Designing a minibinder for a DUF2442 domain-containing protein

The target is a DUF2442 domain-containing protein from Alphaproteobacteria, and the starting design is an 87-residue minibinder. All structures and binding outcomes here are computed, not measured.

Target sequence: MRGDIPVVTNVRVLGARTLRARFAGDRRDYDLDLSGLIARSKHFEPLMHDAETFAKIEIVDDGLGVAWPVKTKWGRLDLSGSTLRRIAEEQLPMSGADFSQWRTNLGLSLTEAAKLLGVGRRTIMGYVKRDELPPLVAIACRALARDKHLLAAHYVPVRKAARRALA

Starting design: MTRVYVSKNYFRIEDEDGNVYYELAAKDGEFTEKQAKGAKHLFKDFLTIPADNEDDIEIYNLDDNGTELSPKELLKYFDELIELLKQ

Computed backbone of the complex, before any changes:
């Protein structure tokens, strides 16, 4: 199996730590808030209070990355298209339709999904109908889809189906 | 211990539990220039985000019988590979 790095085709600064990005083969724009990345990474700390330097972001290597004019011990401060795309996708709202697709992709029944997420059946049914899920639910769903060991750690087997009554 | 594997046609970063952070493989033959640049960018992401402990990385050069590289040696490896592939 092999992966390709998303190619950044356009980037525009929207604020002190926010930008709008577009990727090859994708018609939508993504608005990204990089405040979390900057706050949690020692190498990005120079951008925390320097909106002027943040705004000097440029696309490098034909869209394989973006870079800032900041020197680190590893060279120029940069991010791959892959990291930008992942942040963009994590910051998207998650809809009830996205939740249904997530459940189907993992092969989970509604009961299994409810037990996995630690919520009641009526709560799961509510998620399916929402335009936007609570951020906590979106984070959990995306983490469980990405990490098979996390999924296995939280999965609760359902009992073999009892003889089904005609209802 | 994070483990990184590299060759002229393969690149992978995995965590201590065997979860793959990144994996890139050439279709046939060696990496293209674009693929080598991409692998370098992915490796630099890992070094800078989320400010991981760089001391807990093992890097193996599969082209050289699994000889261990430092992070700076891997960056140099990519730079040399990219230069070679420019033609």

The binder lays its first helix across the target. Its H41 rests on target D61, L64 and S80, its K44 forms a salt bridge with target D78, and its D45 hydrogen-bonds to target S80 and T83. Just past the helix, binder I49 meets target L37, F44 and L79. Binder L47, E54 and the second helix's P71, K72 and L75 gather around target W74.

Each variant carries swaps in the binder and is compared with the template, the best design so far.

1. What do Y22->F, L42->P and L75->V do to binding? Prediction: They impair it severely. In the template, strand residue Y22 grazes target S82 and T83, L42 touches target I5, and L75 lies against target W74. The variant has no reliable pose to compare. Proline may disrupt the first helix, but no swap can be blamed individually.

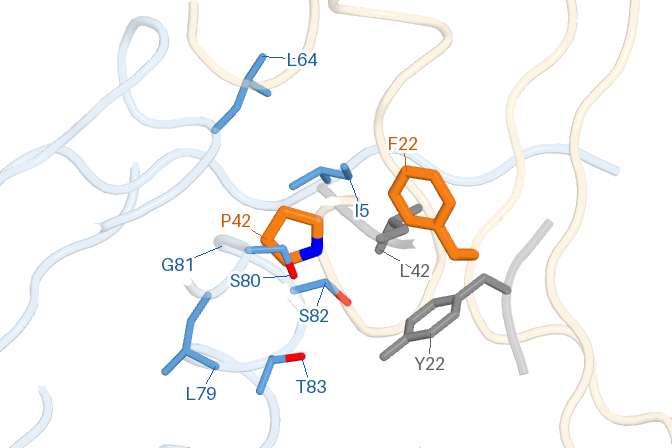
L42->P and Y22->F, overlaid on the template's pose near target I5, S82 and T83, with old side chains gray, new ones orange and target residues blue. Dashes in these pictures mark polar contacts in a single prediction; the discussion ignores those that don't recur across predictions.

2. If E54->W goes into the binder, is the complex more or less stable? Prediction: About equally stable. The loop glutamate touches target W74, whereas tryptophan finds no lasting contact despite its large ring. Elsewhere, binder I49 gains a backbone hydrogen bond to target S41, and binder K37 loses its salt bridge to target D61.

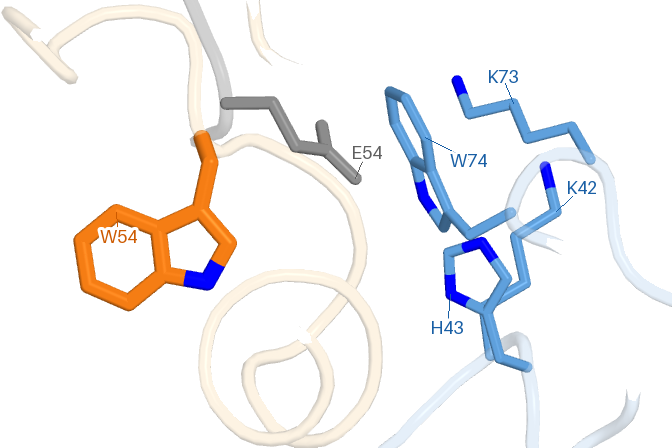
E54->W with target K42, H43, K73 and W74.

3. Is the G38->H variant a weaker or stronger partner for the target? Prediction: Stronger, it appears. Glycine in the first helix only brushes target I5 and L64, while histidine settles against I5. Binder K34 also reaches I5 and binder K37 reaches L64, although the K37 salt bridge and L42's contact with I5 go. The ring probably fills space that glycine leaves empty, and replacing glycine may also steady the helix. This variant becomes the template.

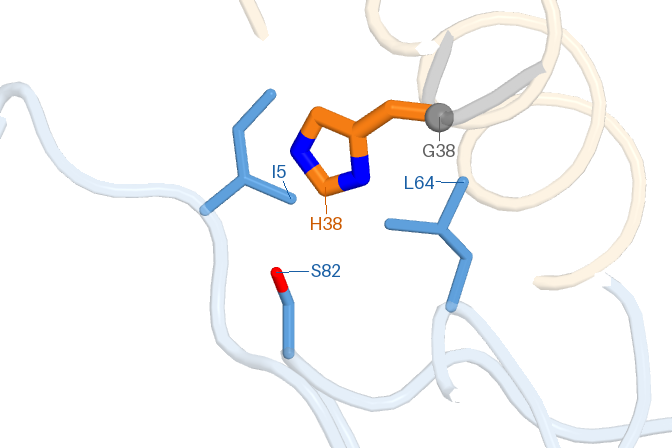
G38->H with target I5, L64 and S82.

4. A quick check on E23->D, K37->P and L47->F: gain, loss or wash? Prediction: Loss. Strand position 23 has no lasting target contact either way, and phenylalanine at 47 meets target W74 as leucine does. Proline at 37 keeps target L64 but gives up D61. Lacking a backbone NH, it may strain the first helix, though its effect is not isolated.

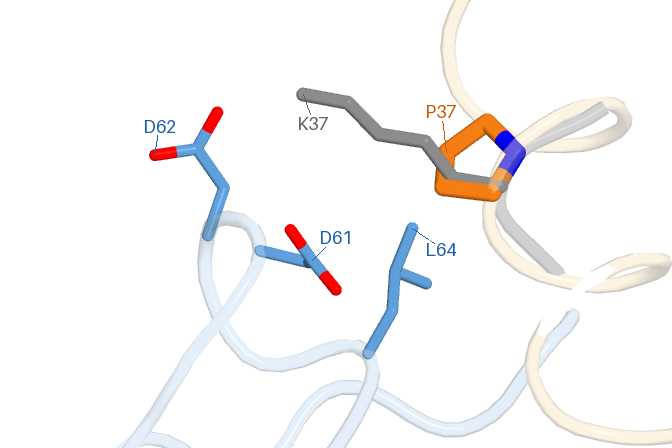
K37->P with target D61, D62 and L64.

5. Do H41->F, A51->P and E54->V weaken the interaction? Prediction: No, it tightens. Phenylalanine gives up histidine's hydrogen bond to target D61, but keeps the packing on D61, L64, D78 and S80 and extends it to V60, G65 and L79. A nonpolar ring plausibly suits this partly hydrophobic strand surface. In the binder's loop, V54 touches target W74, which the template's E54 no longer does steadily. Position 51 stays without a firm contact, but its neighbor P50 now meets target R40 and S41. The swaps share the credit, and all three enter the template.

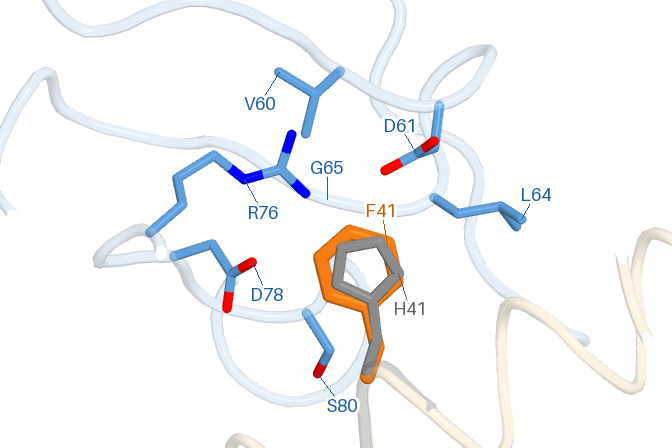
H41->F with target V60, D61, L64, G65, D78 and S80.

6. How does N19->R change affinity for the target? Prediction: It probably leaves it unchanged. This loop asparagine has no lasting contact in the template, and arginine only skims target D147 and H149, apparently too lightly to matter.

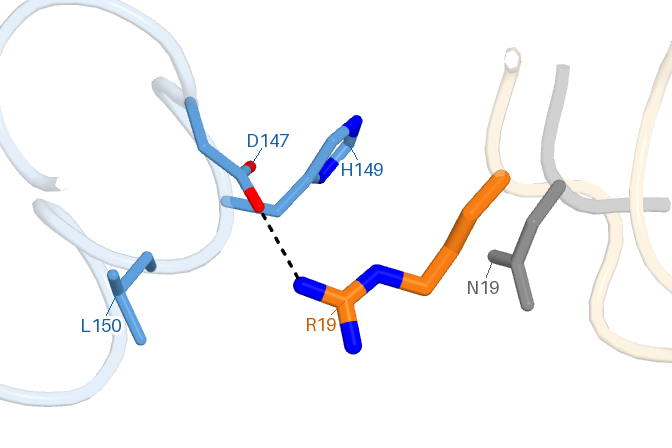
N19->R with target D147, H149 and L150.

7. What does L75->K do to binding? Prediction: It impairs it greatly. Leucine in the second helix lies against target W74, and lysine loses that contact. Binder P71 and K72 also leave W74, while binder K44 and T48 pick it up. A charged side chain likely suits the tryptophan's broad ring poorly, letting this part of the interface rearrange.

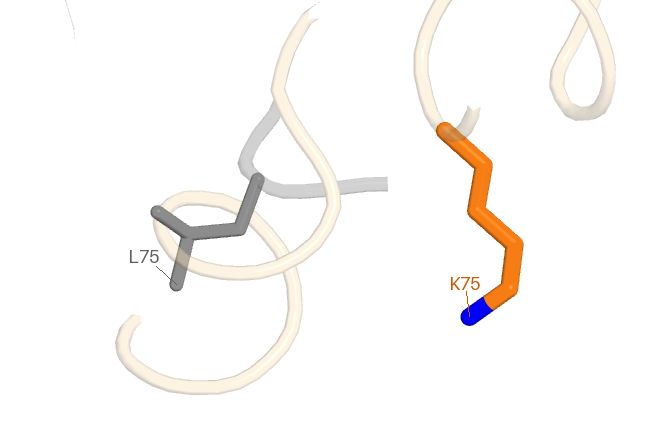
L75->K, with the old binder overlaid on the new pose.

8. With Y22->R, Q35->L and F41->M, is the complex more or less stable? Prediction: Less stable. Arginine at 22 replaces a faint touch on target T83 with a positive charge near target R86. Leucine at 35 makes fuller contact with target I5 than glutamine does, but methionine at 41 loses target V60, D61 and L79. Charge repulsion and the missing ring could each contribute.

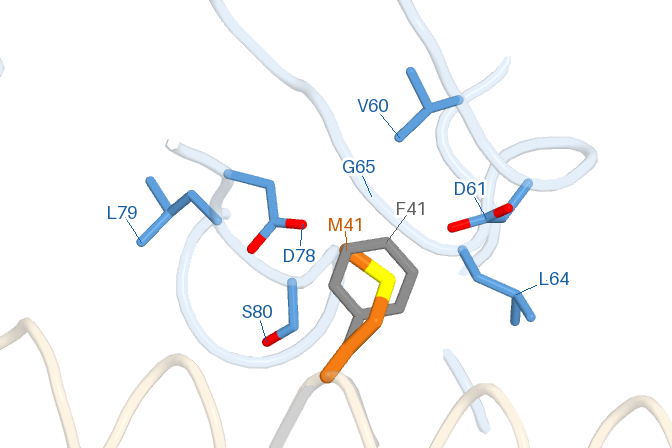
F41->M with target V60, D61, L64, G65, D78, L79 and S80.

9. Is the L75->Q variant a weaker or stronger partner? Prediction: Much weaker, it appears. Glutamine fails to hold leucine's contact with target W74, and binder P71 and K72 again let go as T48 takes it up. Since glutamine is neutral, lysine's charge cannot be the whole story. The likelier need is a nonpolar side chain against the ring.

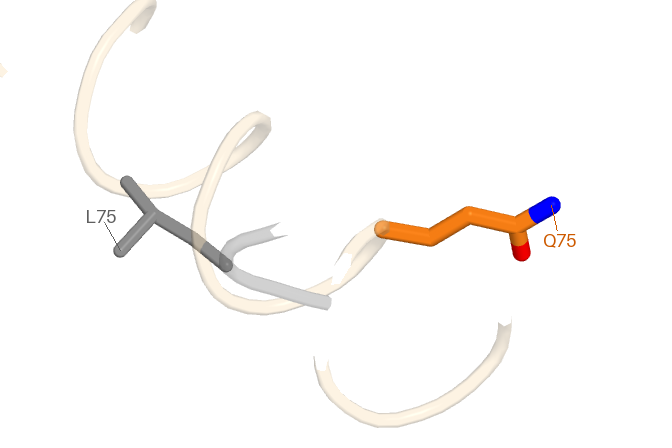
L75->Q, with the old binder overlaid on the new pose.

10. A quick check on Q35->E: gain, loss or wash? Prediction: Wash. Both side chains sit on the first helix and merely graze target I5. Binder K37 regains its salt bridge to target D61 without evident benefit, which suggests that this pairing counts for little.

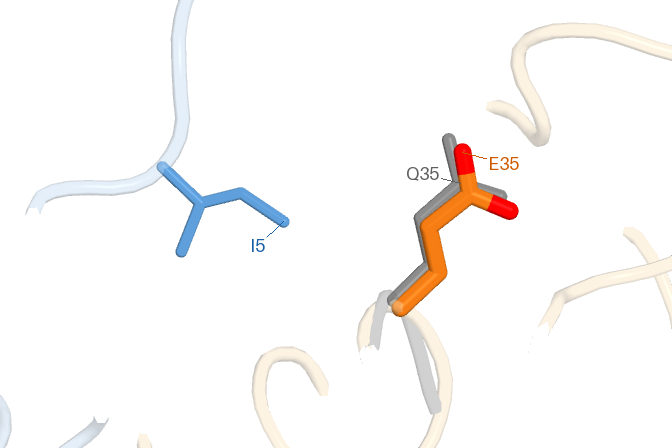
Q35->E with target I5.

11. Does N65->G weaken the interaction? Prediction: No, it is essentially unaffected. Neither residue makes lasting contact with the target, and this binder loop seems to tolerate glycine's flexibility.

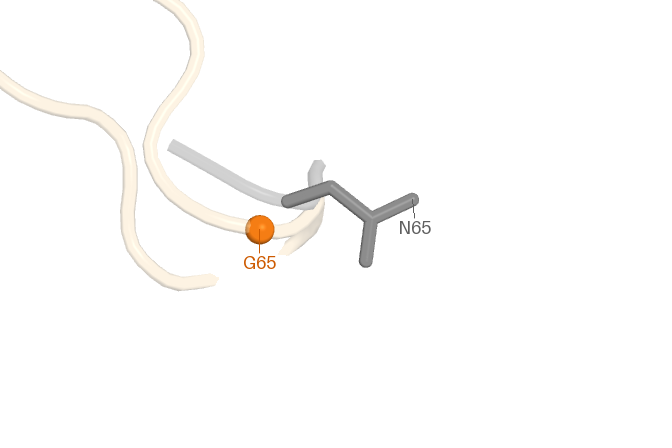
N65->G, with no target residue close enough to draw.

12. How does D45->Q change affinity? Prediction: It probably lowers it sharply. Glutamine keeps aspartate's hydrogen bonds to target S80 and T83 and adds contact with L79, so the local contacts do not explain the drop. Next door, however, binder K44 loses its hydrogen bond to the backbone of target R76 and its packing on D78. New salt bridges link binder K44 to target D61 and binder K37 to target D62. The longer, neutral side chain may shift how the first helix sits.

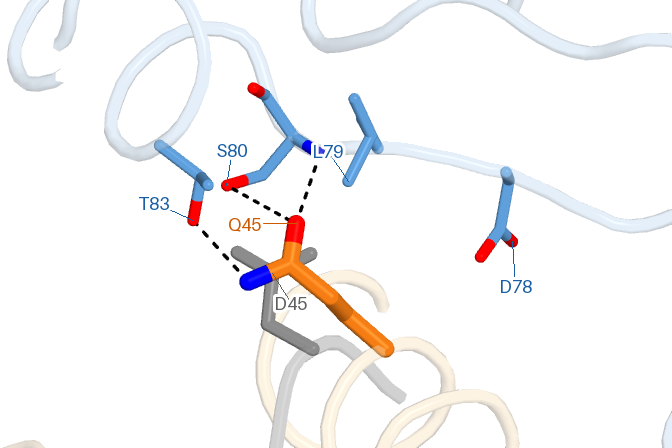
D45->Q with target D78, L79, S80 and T83.

13. What does S70->T do to binding? Prediction: It leaves it about the same. This loop position just before the second helix has no steady target contact with either residue, and the swap adds only a methyl group.

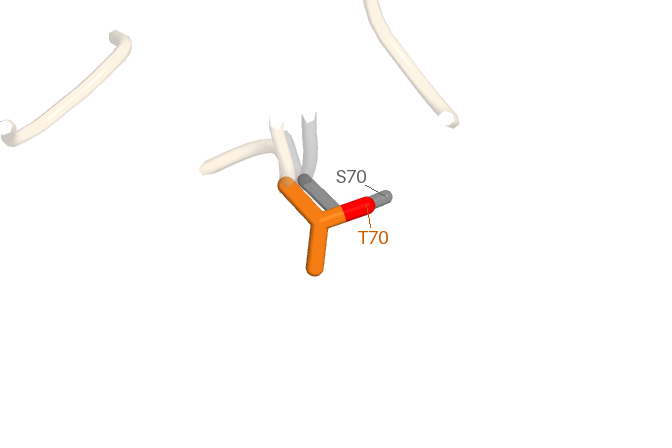
S70->T, with no target residue close enough to draw.

14. With F41->I, K44->R and D45->R, is the complex more or less stable? Prediction: Far less stable. In the template, these first-helix residues engage the target strands around L64, D78 and S80, and the variant finds no dependable pose. It removes a ring, enlarges a positive side chain near target R76 and reverses the charge at 45. Any of these could be responsible.

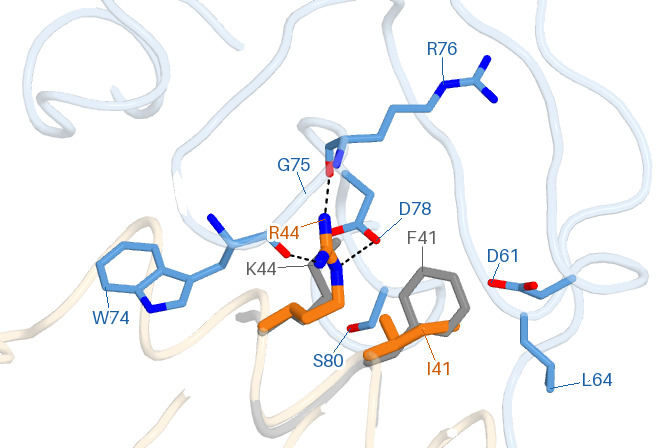
F41->I and K44->R with target D61, L64, R76, D78 and S80.

15. Is the variant with K37->R, F41->M and T48->I a weaker or stronger partner? Prediction: Weaker, it appears. Arginine at 37 trades packing on target L64 for a salt bridge to D61. Isoleucine at 48 keeps threonine's contacts with target S41 and H43 and adds F44. Methionine at 41 again loses target V60, D61 and L79, and binder K44 stops packing on target D78. Both methionine variants fall behind, which points to the missing ring, although neither tests it alone.

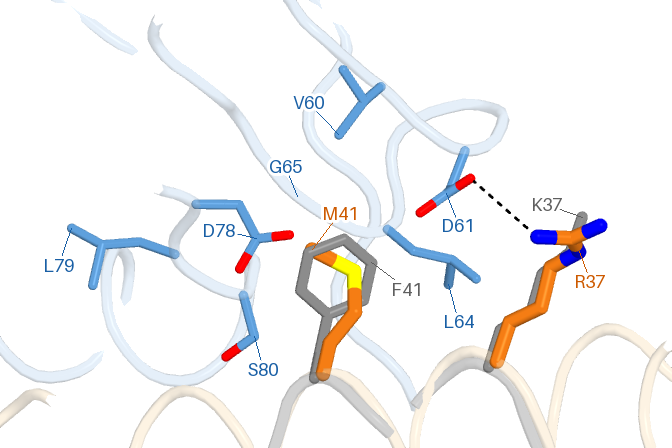
F41->M and K37->R with target V60, D61, L64, D78, L79 and S80.

The best design overall is variant 5, which carries G38->H, H41->F, A51->P and E54->V. It has a confidently modelled interface and is predicted to bind far better than the starting design.

Final design: MTRVYVSKNYFRIEDEDGNVYYELAAKDGEFTEKQAKHAKFLFKDFLTIPPDNVDDIEIYNLDDNGTELSPKELLKYFDELIELLKQ

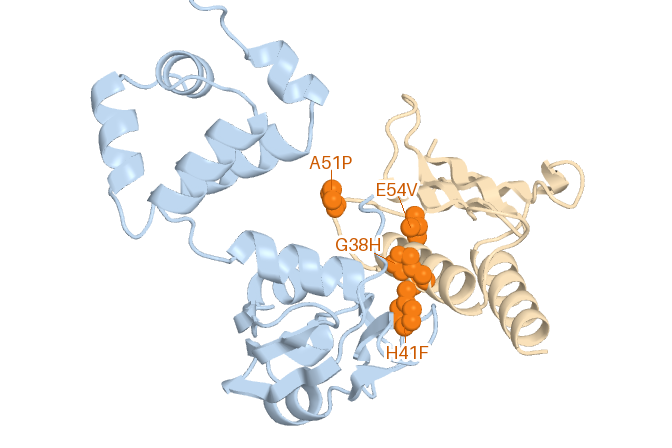
The whole final complex, with the target pale blue, the binder pale orange and side chains that differ from the start as orange spheres.

What does this target want from a binder? The predictions favor an unbroken first helix with histidine rather than glycine at 38, against target I5, and probably a nonpolar aromatic ring at 41, over target V60, L64 and L79. They favor keeping the short, acidic D45 at target S80 and T83, with binder K44 beside it pairing with target D78. Binder T48, I49 and P50 cover the neighboring target surface around L37, R40 and S41, though none is varied alone.

Around target W74, the predictions favor a largely nonpolar cluster of binder L47, V54, P71 and L75, with the clearest evidence for leucine at 75. They argue against polar or charged side chains there, against glutamine at 45 and, less certainly, against methionine at 41 or proline within the first helix. The single swaps at peripheral positions 19, 35, 65 and 70 make little predicted difference.